The target is a cold shock domain-containing protein from Alphaproteobacteria, and the binder is a nanobody (VHH) of 117 residues.

Target sequence: MRQGKVKWYNGKKCFGFITPDTPNENGNTDDVFVHSSSLKAAGIRFLNENDIVEFEEEVRNDKLSATTITLIQRDEESARRFQERRAERRRAIEDRKQREEKSTRRGFAFWKK

Starting design: QVQLAESGGGLVQPGGSLRLSCSASGGSSSIYYTGWYRQAPGKQRELVASIIVYVFEITNYADSVKGRFTISRDNVEKRVYLEMNNLKPEDTAVYYCNADTPKGSYWGQGTQVTVSS

In silico complex, binder last:
Amino acid sequence: MRQGKVKWYNGKKCFGFITPDTPNENGNTDDVFVHSSSLKAAGIRFLNENDIVEFEEEVRNDKLSATTITLIQRDEESARRFQERRAERRRAIEDRKQREEKSTRRGFAFWKK
Amino acid sequence: QVQLAESGGGLVQPGGSLRLSCSASGGSSSIYYTGWYRQAPGKQRELVASIIVYVFEITNYADSVKGRFTISRDNVEKRVYLEMNNLKPEDTAVYYCNADTPKGSYWGQGTQVTVSS
């Protein structure tokens, strides 16, 4: 198993990449592909940039792919930024809800993002 | 610098079929993700189907289209298809192709699909 840092992960697209800390047995330093199926198997819901992970890998189509992955440590800065953005979104949603609940008018058009 | 072009949209009756095509030109970048998205008037753009081709081929579908739509890729022509069967009025939307490469994410101009009697 090798350790690495999450380069990025896009939860909507269900994949991302890990930058290994060290070369593998063959001296390969390439980024390692990770798919949400490996995360789900490990009980991991998401990854943030710079999270520290441990992984096993395979070579497929001359590229490295994670097969087993373990979350070792969340990056504190990335986790704080993530929680701050979530809190801001929740407050905005709650403020909109409260404003709407206090209104006596009906007939709002609803949009979804 | 990748340029995407969608084709295959049009007007079809409920229960009908269409095949959308997304072709890529320009640059030498390798596309490793292609997604079909759709946007109906007044709604947000939503993922319909996607295909990842990097270490292996992975397809994903929105629940609303599973069993009716099929995404596929032609490696030789660098084309991605969306076969749409048993179309319903709620499938009416502008359909967009999205592709990711190491250099960036690119979008097509969209193709209109209208399902109406």
């Amino acid at each position: 198993m090798r350790q690495g840092k999450v380069k990025w992960y896009n939860g909507k697209k269900c994949f991302g990449f890990i930058t290994p800390d060290t070369p593998n047995e063959n001296g390969n330093t390439d980024d390692v592909f990770v798919h949400s199926s490996s995360l789900k198997a490990a009980g991991i819901r998401f990854l943030n940039e710079n999270d520290i992970v441990e992984f096993e890998e395979e070579v497929r189509n001359d590229k490295l792919s994670a097969t087993t992955i373990t979350l070792i440590q969340r990056d504190e800065e990335s986790a704080r930024r993530f929680q701050e953005r979530r809190a801001e979104r929740r407050r905005a949603i709650e403020d909109r809800k409260q404003r709407e609940e206090k209104s006596t008018r009906r007939g709002f058009a609803f949009w979804k993002k | 610098q990748v340029q995407l072009a969608e084709s295959g949209g049009g007007l079809v009756q409920p229960g009908g079929s269409l095949r959308l095509s997304c072709s890529a030109s320009g640059g030498s970048s390798s596309i490793y993700y292609t997604g079909w998205y759709r946007q109906a008037p007044g709604k947000q753009r939503e993922l319909v189907a996607s295909i990842i081709v990097y270490v292996f081929e992975i397809t994903n579908y929105a629940d609303s289209v599973k069993g009716r739509f099929t995404i596929s890729r032609d490696n030789v022509e660098k084309r991605v298809y969306l076969e749409m069967n048993n179309l319903k009025p709620e499938d009416t939307a502008v359909y967009y192709c999205n592709a990711d490469t190491p250099k960036g994410s690119y979008w097509g101009q969209g193709t209109q699909v209208t399902v109406s009697s």

Binding changes and structures alike come from a computational model that evaluates predicted interfaces, and none is measured. Residues are numbered sequentially along each chain, without an antibody numbering scheme.

The starting design has no well-defined way of sitting on the target, so there are no reliable contacts to read at the outset. Each mutant is built on the best design so far, called the parent sequence, and is compared with it. Edits always refer to binder residues.

The first mutant carries I52Y in CDR2. What this edit does, basically, is reduce predicted binding. It exchanges a compact, branched hydrocarbon for a longer aromatic side chain with a hydroxyl. Neither version settles on the target, so a problem of size is only a guess, and I52 stays.

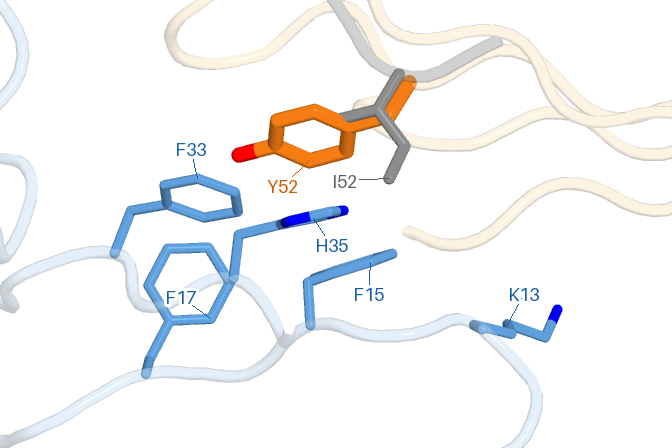
Close-up of I52Y, with the old side chain in gray, the new one in orange and target residues K13, F15, F17, F33 and H35 in blue. The close-ups each come from a single predicted structure, whose polar contacts are dashed; the discussion ignores those that don't recur across predictions.

Carrying Y54N and F56I in CDR2 and S105Y in CDR3, the binder forms a weaker modelled interaction than the parent sequence. CDR2 gives up two aromatic rings while CDR3 gains one. The placement remains uncertain, and the loss cannot be assigned to any one edit.

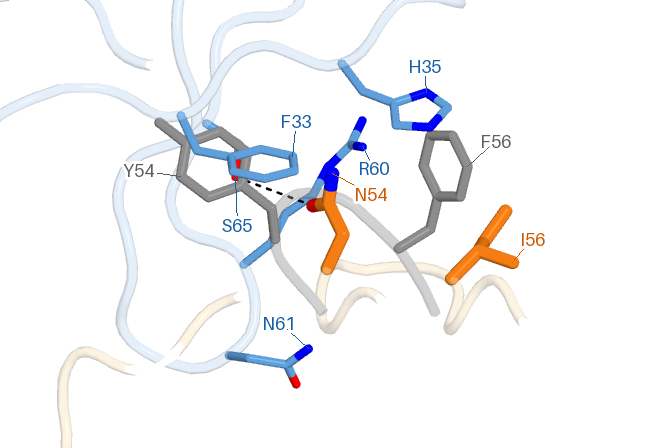
Y54N and F56I with target F33, H35, R60, N61 and S65, the old binder overlaid on the new pose.

The mutant with I58A in CDR2 is a predicted hit comparable to the parent sequence. It does take up a defined position, with the methyl group of A58 resting against the target's H35. A readable contact is not necessarily a gain, however, and the edit is not carried forward.

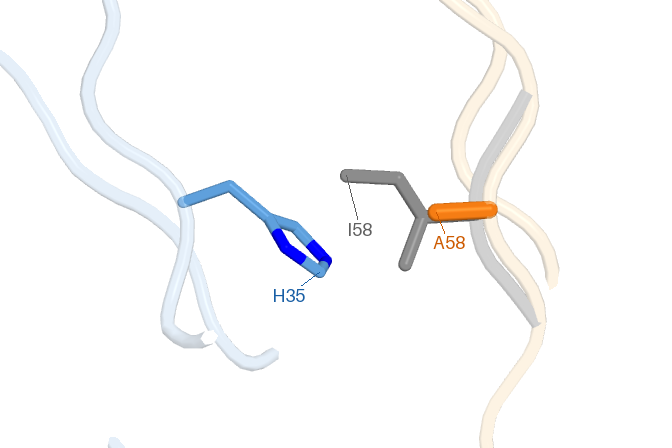
I58A with target H35, the old binder overlaid on the new pose.

Judged against the parent sequence, Y32A and Y33K in CDR1, together with Y54Q in CDR2, confer diminished binding in the model. Three tyrosines give way to a small, a charged and a polar side chain, and no dependable pose appears. Losing so much flat packing surface may be the cause, though the edits cannot be separated here.

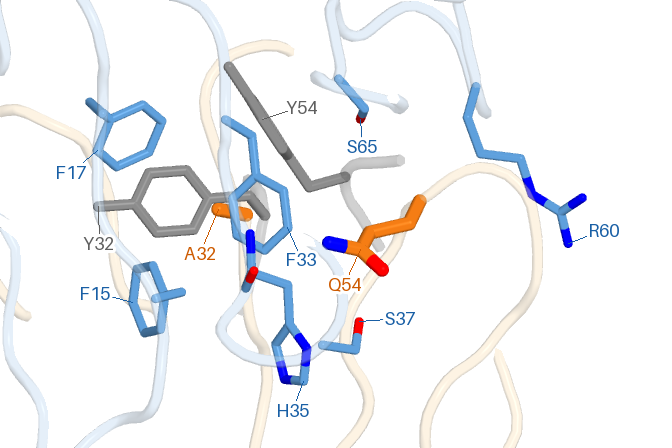
Y54Q and Y32A with target F15, F17, F33, H35, S37, R60 and S65, the old binder overlaid on the new pose.

Made on its own, Y33K lowers predicted binding. The binder is still not reliably placed, so there are no contacts to compare. This mutant does isolate one edit from the previous group, showing that a flexible, positive side chain is a poorer choice than tyrosine at this CDR1 position.

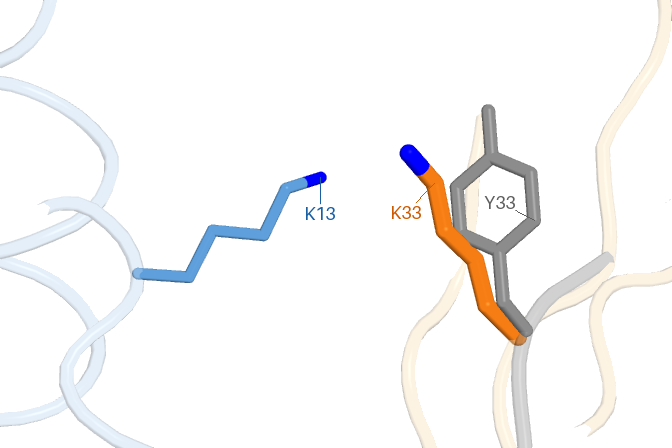
Y33K with target K13, the old binder overlaid on the new pose.

With Y32F, Y54R and S105T, one edit in each CDR, the binder is expected to interact more weakly than the parent sequence. Removing a hydroxyl at 32 and adding a methyl at 105 are modest changes, while arginine at 54 replaces a ring with a charge. That makes Y54R a natural suspect, but the unresolved pose offers no confirmation.

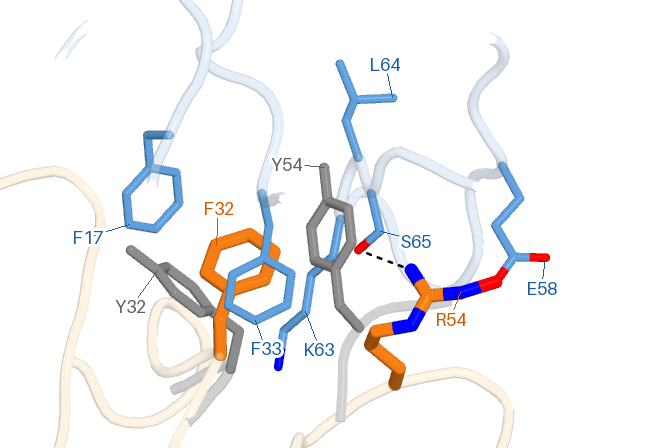
Y54R and Y32F with target F17, F33, E58, K63, L64 and S65, the old binder overlaid on the new pose.

The mutant with D100E in CDR3 comes out about level with the parent sequence in predicted binding. Glutamate keeps the negative charge and reaches one carbon farther. The binder now has a defined pose, in which E100 lies against the target's K13 and forms a salt bridge with it. The pairing is chemically sensible but brings no net advantage, so D100 remains.

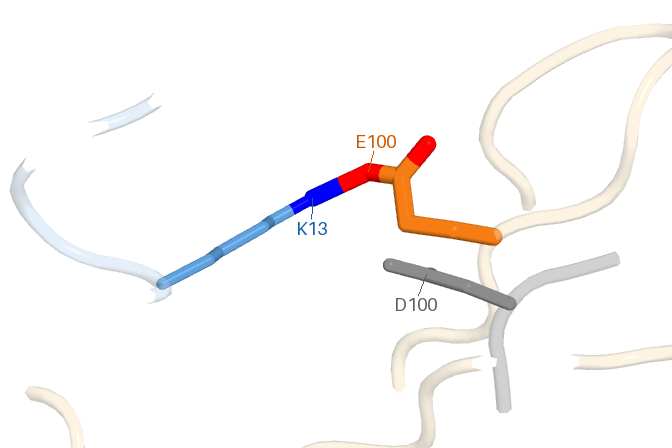
Close-up of D100E with target K13.

Judged against the parent sequence, Y33Q in CDR1 weakens computed binding, and the binder's position remains unsettled. Glutamine is neutral, so the earlier result with lysine is probably about more than charge. Both replacements remove the aromatic ring, which suggests that the ring itself is useful.

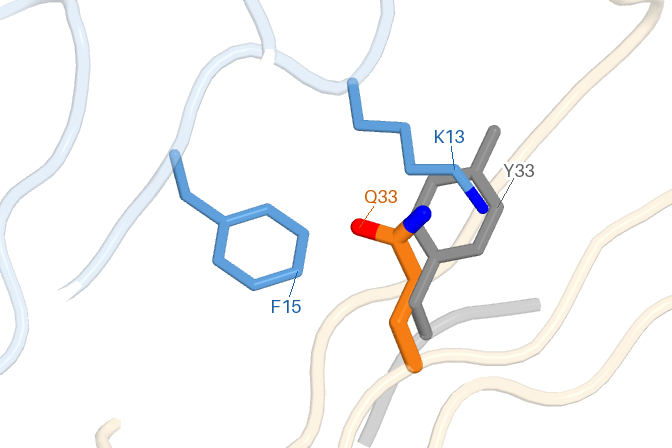
Close-up of Y33Q with target K13 and F15.

What D100Y does in CDR3 is reduce predicted binding. It replaces a short acid with a large ring tipped by a hydroxyl. No trustworthy pose emerges before or after, so contacts cannot tell us whether the charge, the size or the hydroxyl matters in this background.

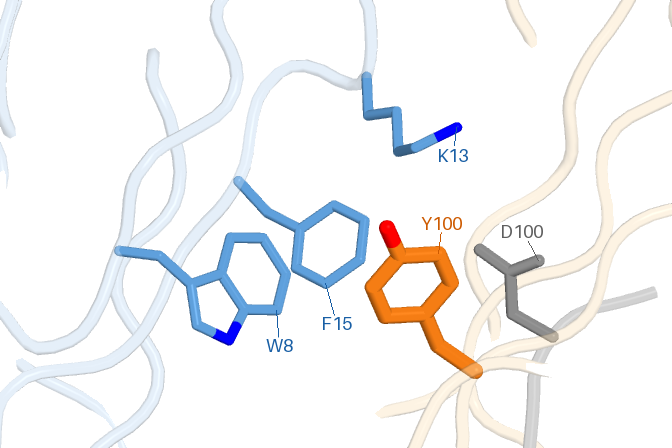
Close-up of D100Y with target W8, K13 and F15.

Carrying Y33K, F56Y and D100E, spread across the three CDRs, the binder has a weaker modelled interaction than the parent sequence and finds no clear placement. Alone, Y33K is unfavorable and D100E roughly neutral, so the lysine could account for the result. We learn little about the hydroxyl added at 56.

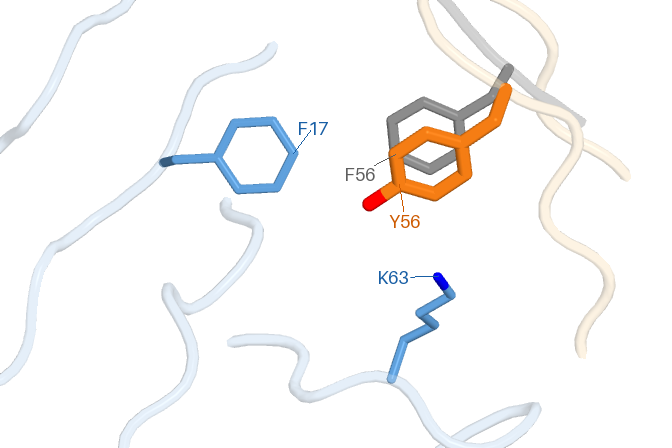
F56Y with target F17 and K63, the old binder overlaid on the new pose.

The mutant with F56N in CDR2 is a stronger predicted hit than the parent sequence. The binder now adopts a defined pose, with N56 just brushing the target's R60. So light a contact hardly explains the gain. Perhaps a small polar side chain suits this charged edge of the site, or removing the ring lets the loop settle. F56N is carried forward into the new parent sequence.

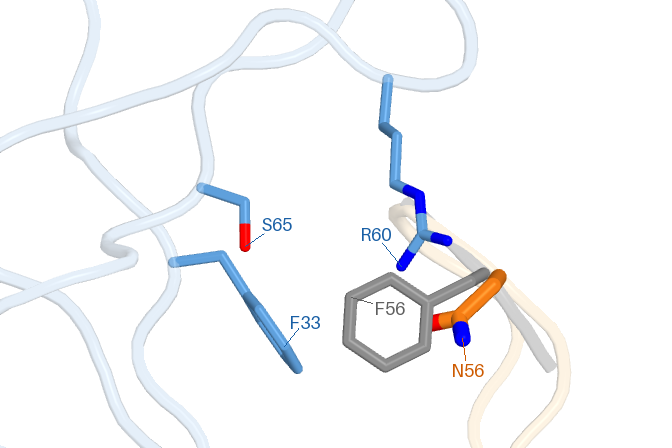
Close-up of F56N with target F33, R60 and S65.

Judged against this parent sequence, N98W at the base of CDR3 confers diminished predicted binding. The amide of N98 accepts a hydrogen bond from the target's K13, whereas W98 makes no lasting contact with the target. Tryptophan has no side-chain oxygen to offer the lysine, and its extra surface apparently finds nothing to compensate. N98 is retained.

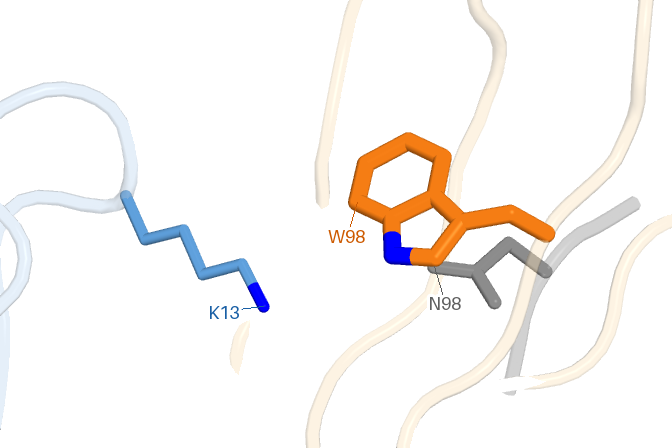
Close-up of N98W with target K13.

Together, V55G in CDR2 and G104R and S105D in CDR3 boost predicted binding. V55 lies against the target's F33, R60, K63 and S65; glycine gives up that packing and makes a backbone hydrogen bond to the target's N61, possibly helped by its greater flexibility. Position 104 has no persistent target contact as either glycine or arginine. S105 only grazes the target's K13, whereas D105 forms a salt bridge with it.

Both new polar contacts are plausible contributors, but this mutant cannot divide the credit. All three edits join F56N in the parent sequence.

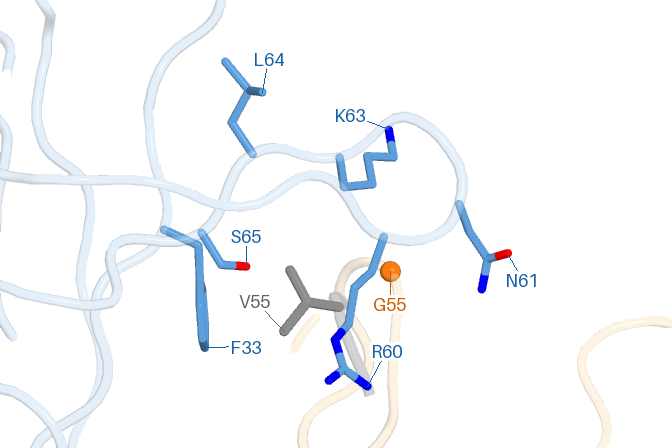
Close-up of V55G with target F33, R60, N61, K63, L64 and S65.

Carrying Y54Q in CDR2 with N98F and D105E in CDR3, the binder is predicted to interact far more weakly than the parent sequence. In the parent, Y54 rests on the target's F17, F33 and K63, while N98 and D105 both engage the target's K13. The edits remove the ring, remove the amide and lengthen the acid, and the defined pose is lost. With both parts of the interface disturbed, no single edit can be blamed.

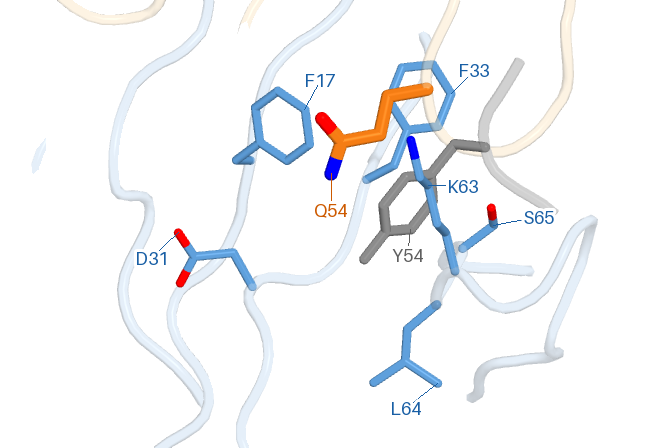
Close-up of Y54Q with target F17, D31, F33, K63, L64 and S65.

The mutant with Y32D in CDR1 is a much weaker predicted hit than the parent sequence. Y32 sits against the target's F15 and F17, exposed aromatic residues on its β-strands. With D32, the model can no longer place the binder reliably. Aspartate covers little of such a surface and is costly to shield from water, which probably explains the large drop.

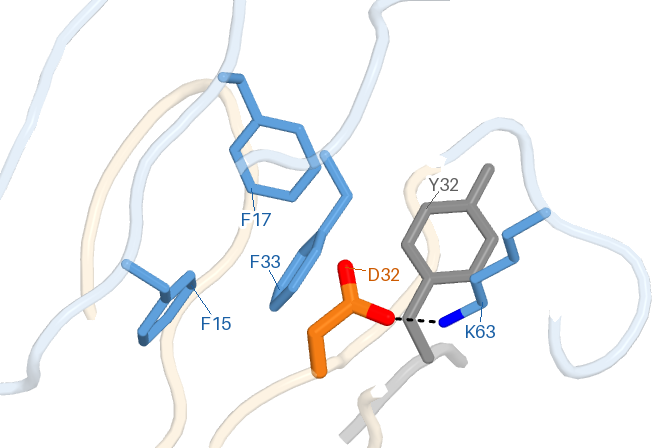
Close-up of Y32D with target F15, F17, F33 and K63.

Tried again and judged against the current parent sequence, I52Y confers greatly diminished modelled binding. This time there is a starting contact to read: I52 nestles against the target's F15 and F33. With tyrosine, the pose becomes uncertain. The result agrees with the first mutant and suggests that this spot fits a compact hydrophobic group better than a long ring, even though its neighbors are aromatic.

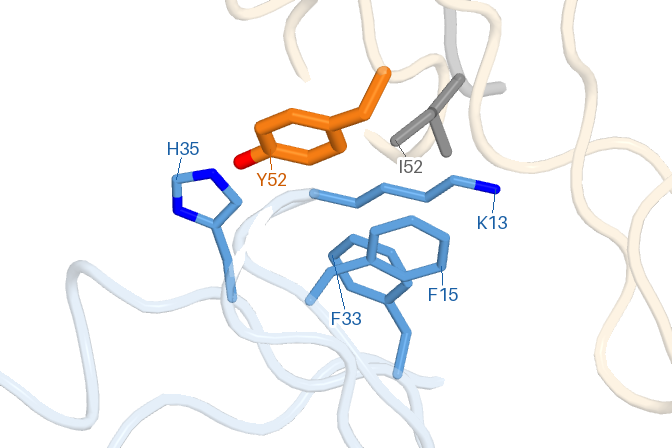
Close-up of I52Y with target K13, F15, F33 and H35.

What D105T does in CDR3 is sharply reduce predicted binding. The salt bridge to the target's K13 gives way to a glancing touch from neutral threonine, and the binder shifts. Its Y32 and I52 both leave the target's F15, and its Y54 leaves the target's F17. In exchange, Y32 meets the target's F33 and K63, and the binder's D100 moves against the target's F15.

The charge pair therefore seems to help hold the whole aromatic interface in register. Because this edit is made alone, it is good evidence that D105 matters in the parent sequence.

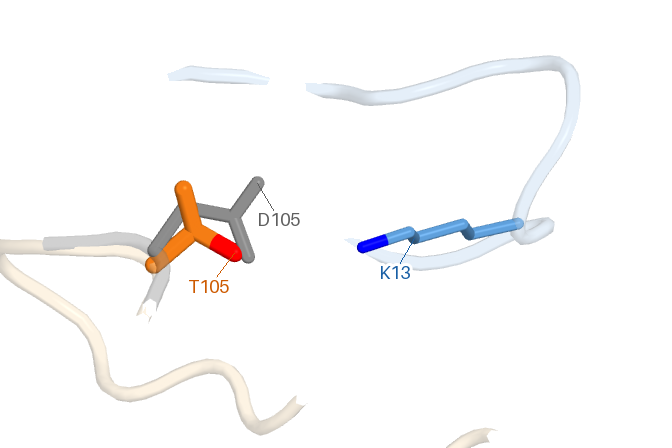
D105T with target K13, the old binder overlaid on the new pose.

With Y32K in CDR1 and I52V and Y54E in CDR2, the computed interaction is far weaker than that of the parent sequence, and no reliable pose survives. The original side chains jointly cover the target's F15, F17 and F33. Two now become charged and the third shrinks, which likely dismantles that hydrophobic packing. Whether valine alone would be tolerated remains unknown.

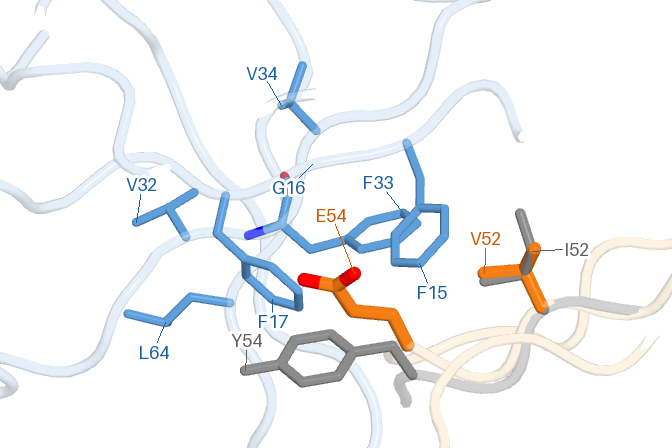
Y54E and I52V with target F15, G16, F17, V32, F33, V34 and L64, the mutant overlaid on the earlier design's pose.

The mutant with D100F in CDR3 is a far stronger predicted hit than the parent sequence, and the edit is kept. D100 lies against the target's K13 and forms a salt bridge with it. F100 gives up that bridge but spreads across the target's W8, N10, K13 and F15, and the binder's framework residue Y37 gains a hydrogen bond to the same lysine. The ring probably extends the hydrophobic interface, while D105 still supplies a countercharge.

Compare D100Y, which lowers predicted binding in the starting design. Tyrosine's hydroxyl may be unwelcome here, or a ring may help only once the other edits have settled the pose. The two mutants have different parents, so these explanations cannot be told apart.

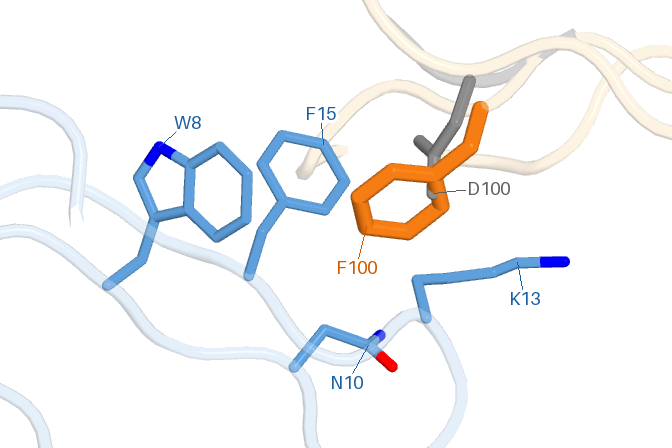
D100F with target W8, N10, K13 and F15, the old binder overlaid on the new pose.

The best design overall carries V55G, F56N, D100F, G104R and S105D. Its predicted binding is far better than that of the starting design, and its modelled interface is well defined.

Final design: QVQLAESGGGLVQPGGSLRLSCSASGGSSSIYYTGWYRQAPGKQRELVASIIVYGNEITNYADSVKGRFTISRDNVEKRVYLEMNNLKPEDTAVYYCNAFTPKRDYWGQGTQVTVSS

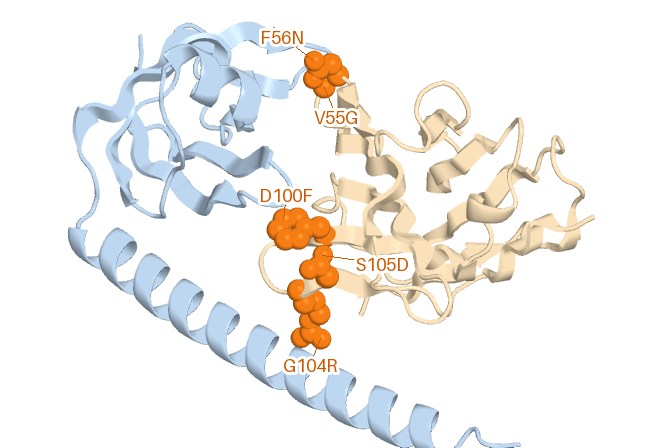
The whole final complex, with the target in pale blue, the binder in pale orange and side chains that differ from the start as orange spheres.

The predictions favor a binder that covers the target's exposed aromatic residues with well-fitted hydrophobic side chains. The binder's Y32 lies on the target's F15 and F17, its Y33 on K13 and F15, and its Y54 on F17, F33 and K63, although position 54 is never edited alone. Compact I52 fits against the target's F15 and F33. In CDR3, phenylalanine at 100 extends the coverage to the target's W8, which the binder's P102 also touches.

They also favor polar partners for the target's K13: aspartate at binder position 105 for a salt bridge, with N98 and Y37 providing hydrogen bonds. Beside the target's R60 and N61, the favored design has a small polar N56 and a G55 that bonds through its backbone. The binder's I58 touches the target's F33 and H35 but tolerates alanine in the starting design, and R104 has no demonstrated role.

The changes to avoid, according to the model, are charged or polar replacements for the binder's tyrosines at 32 and 33, and probably 54, a bulky ring at 52 or 98, and loss of the acid at 105. Position 100 calls for care, since the predictions support phenylalanine in the settled interface but give no support to tyrosine.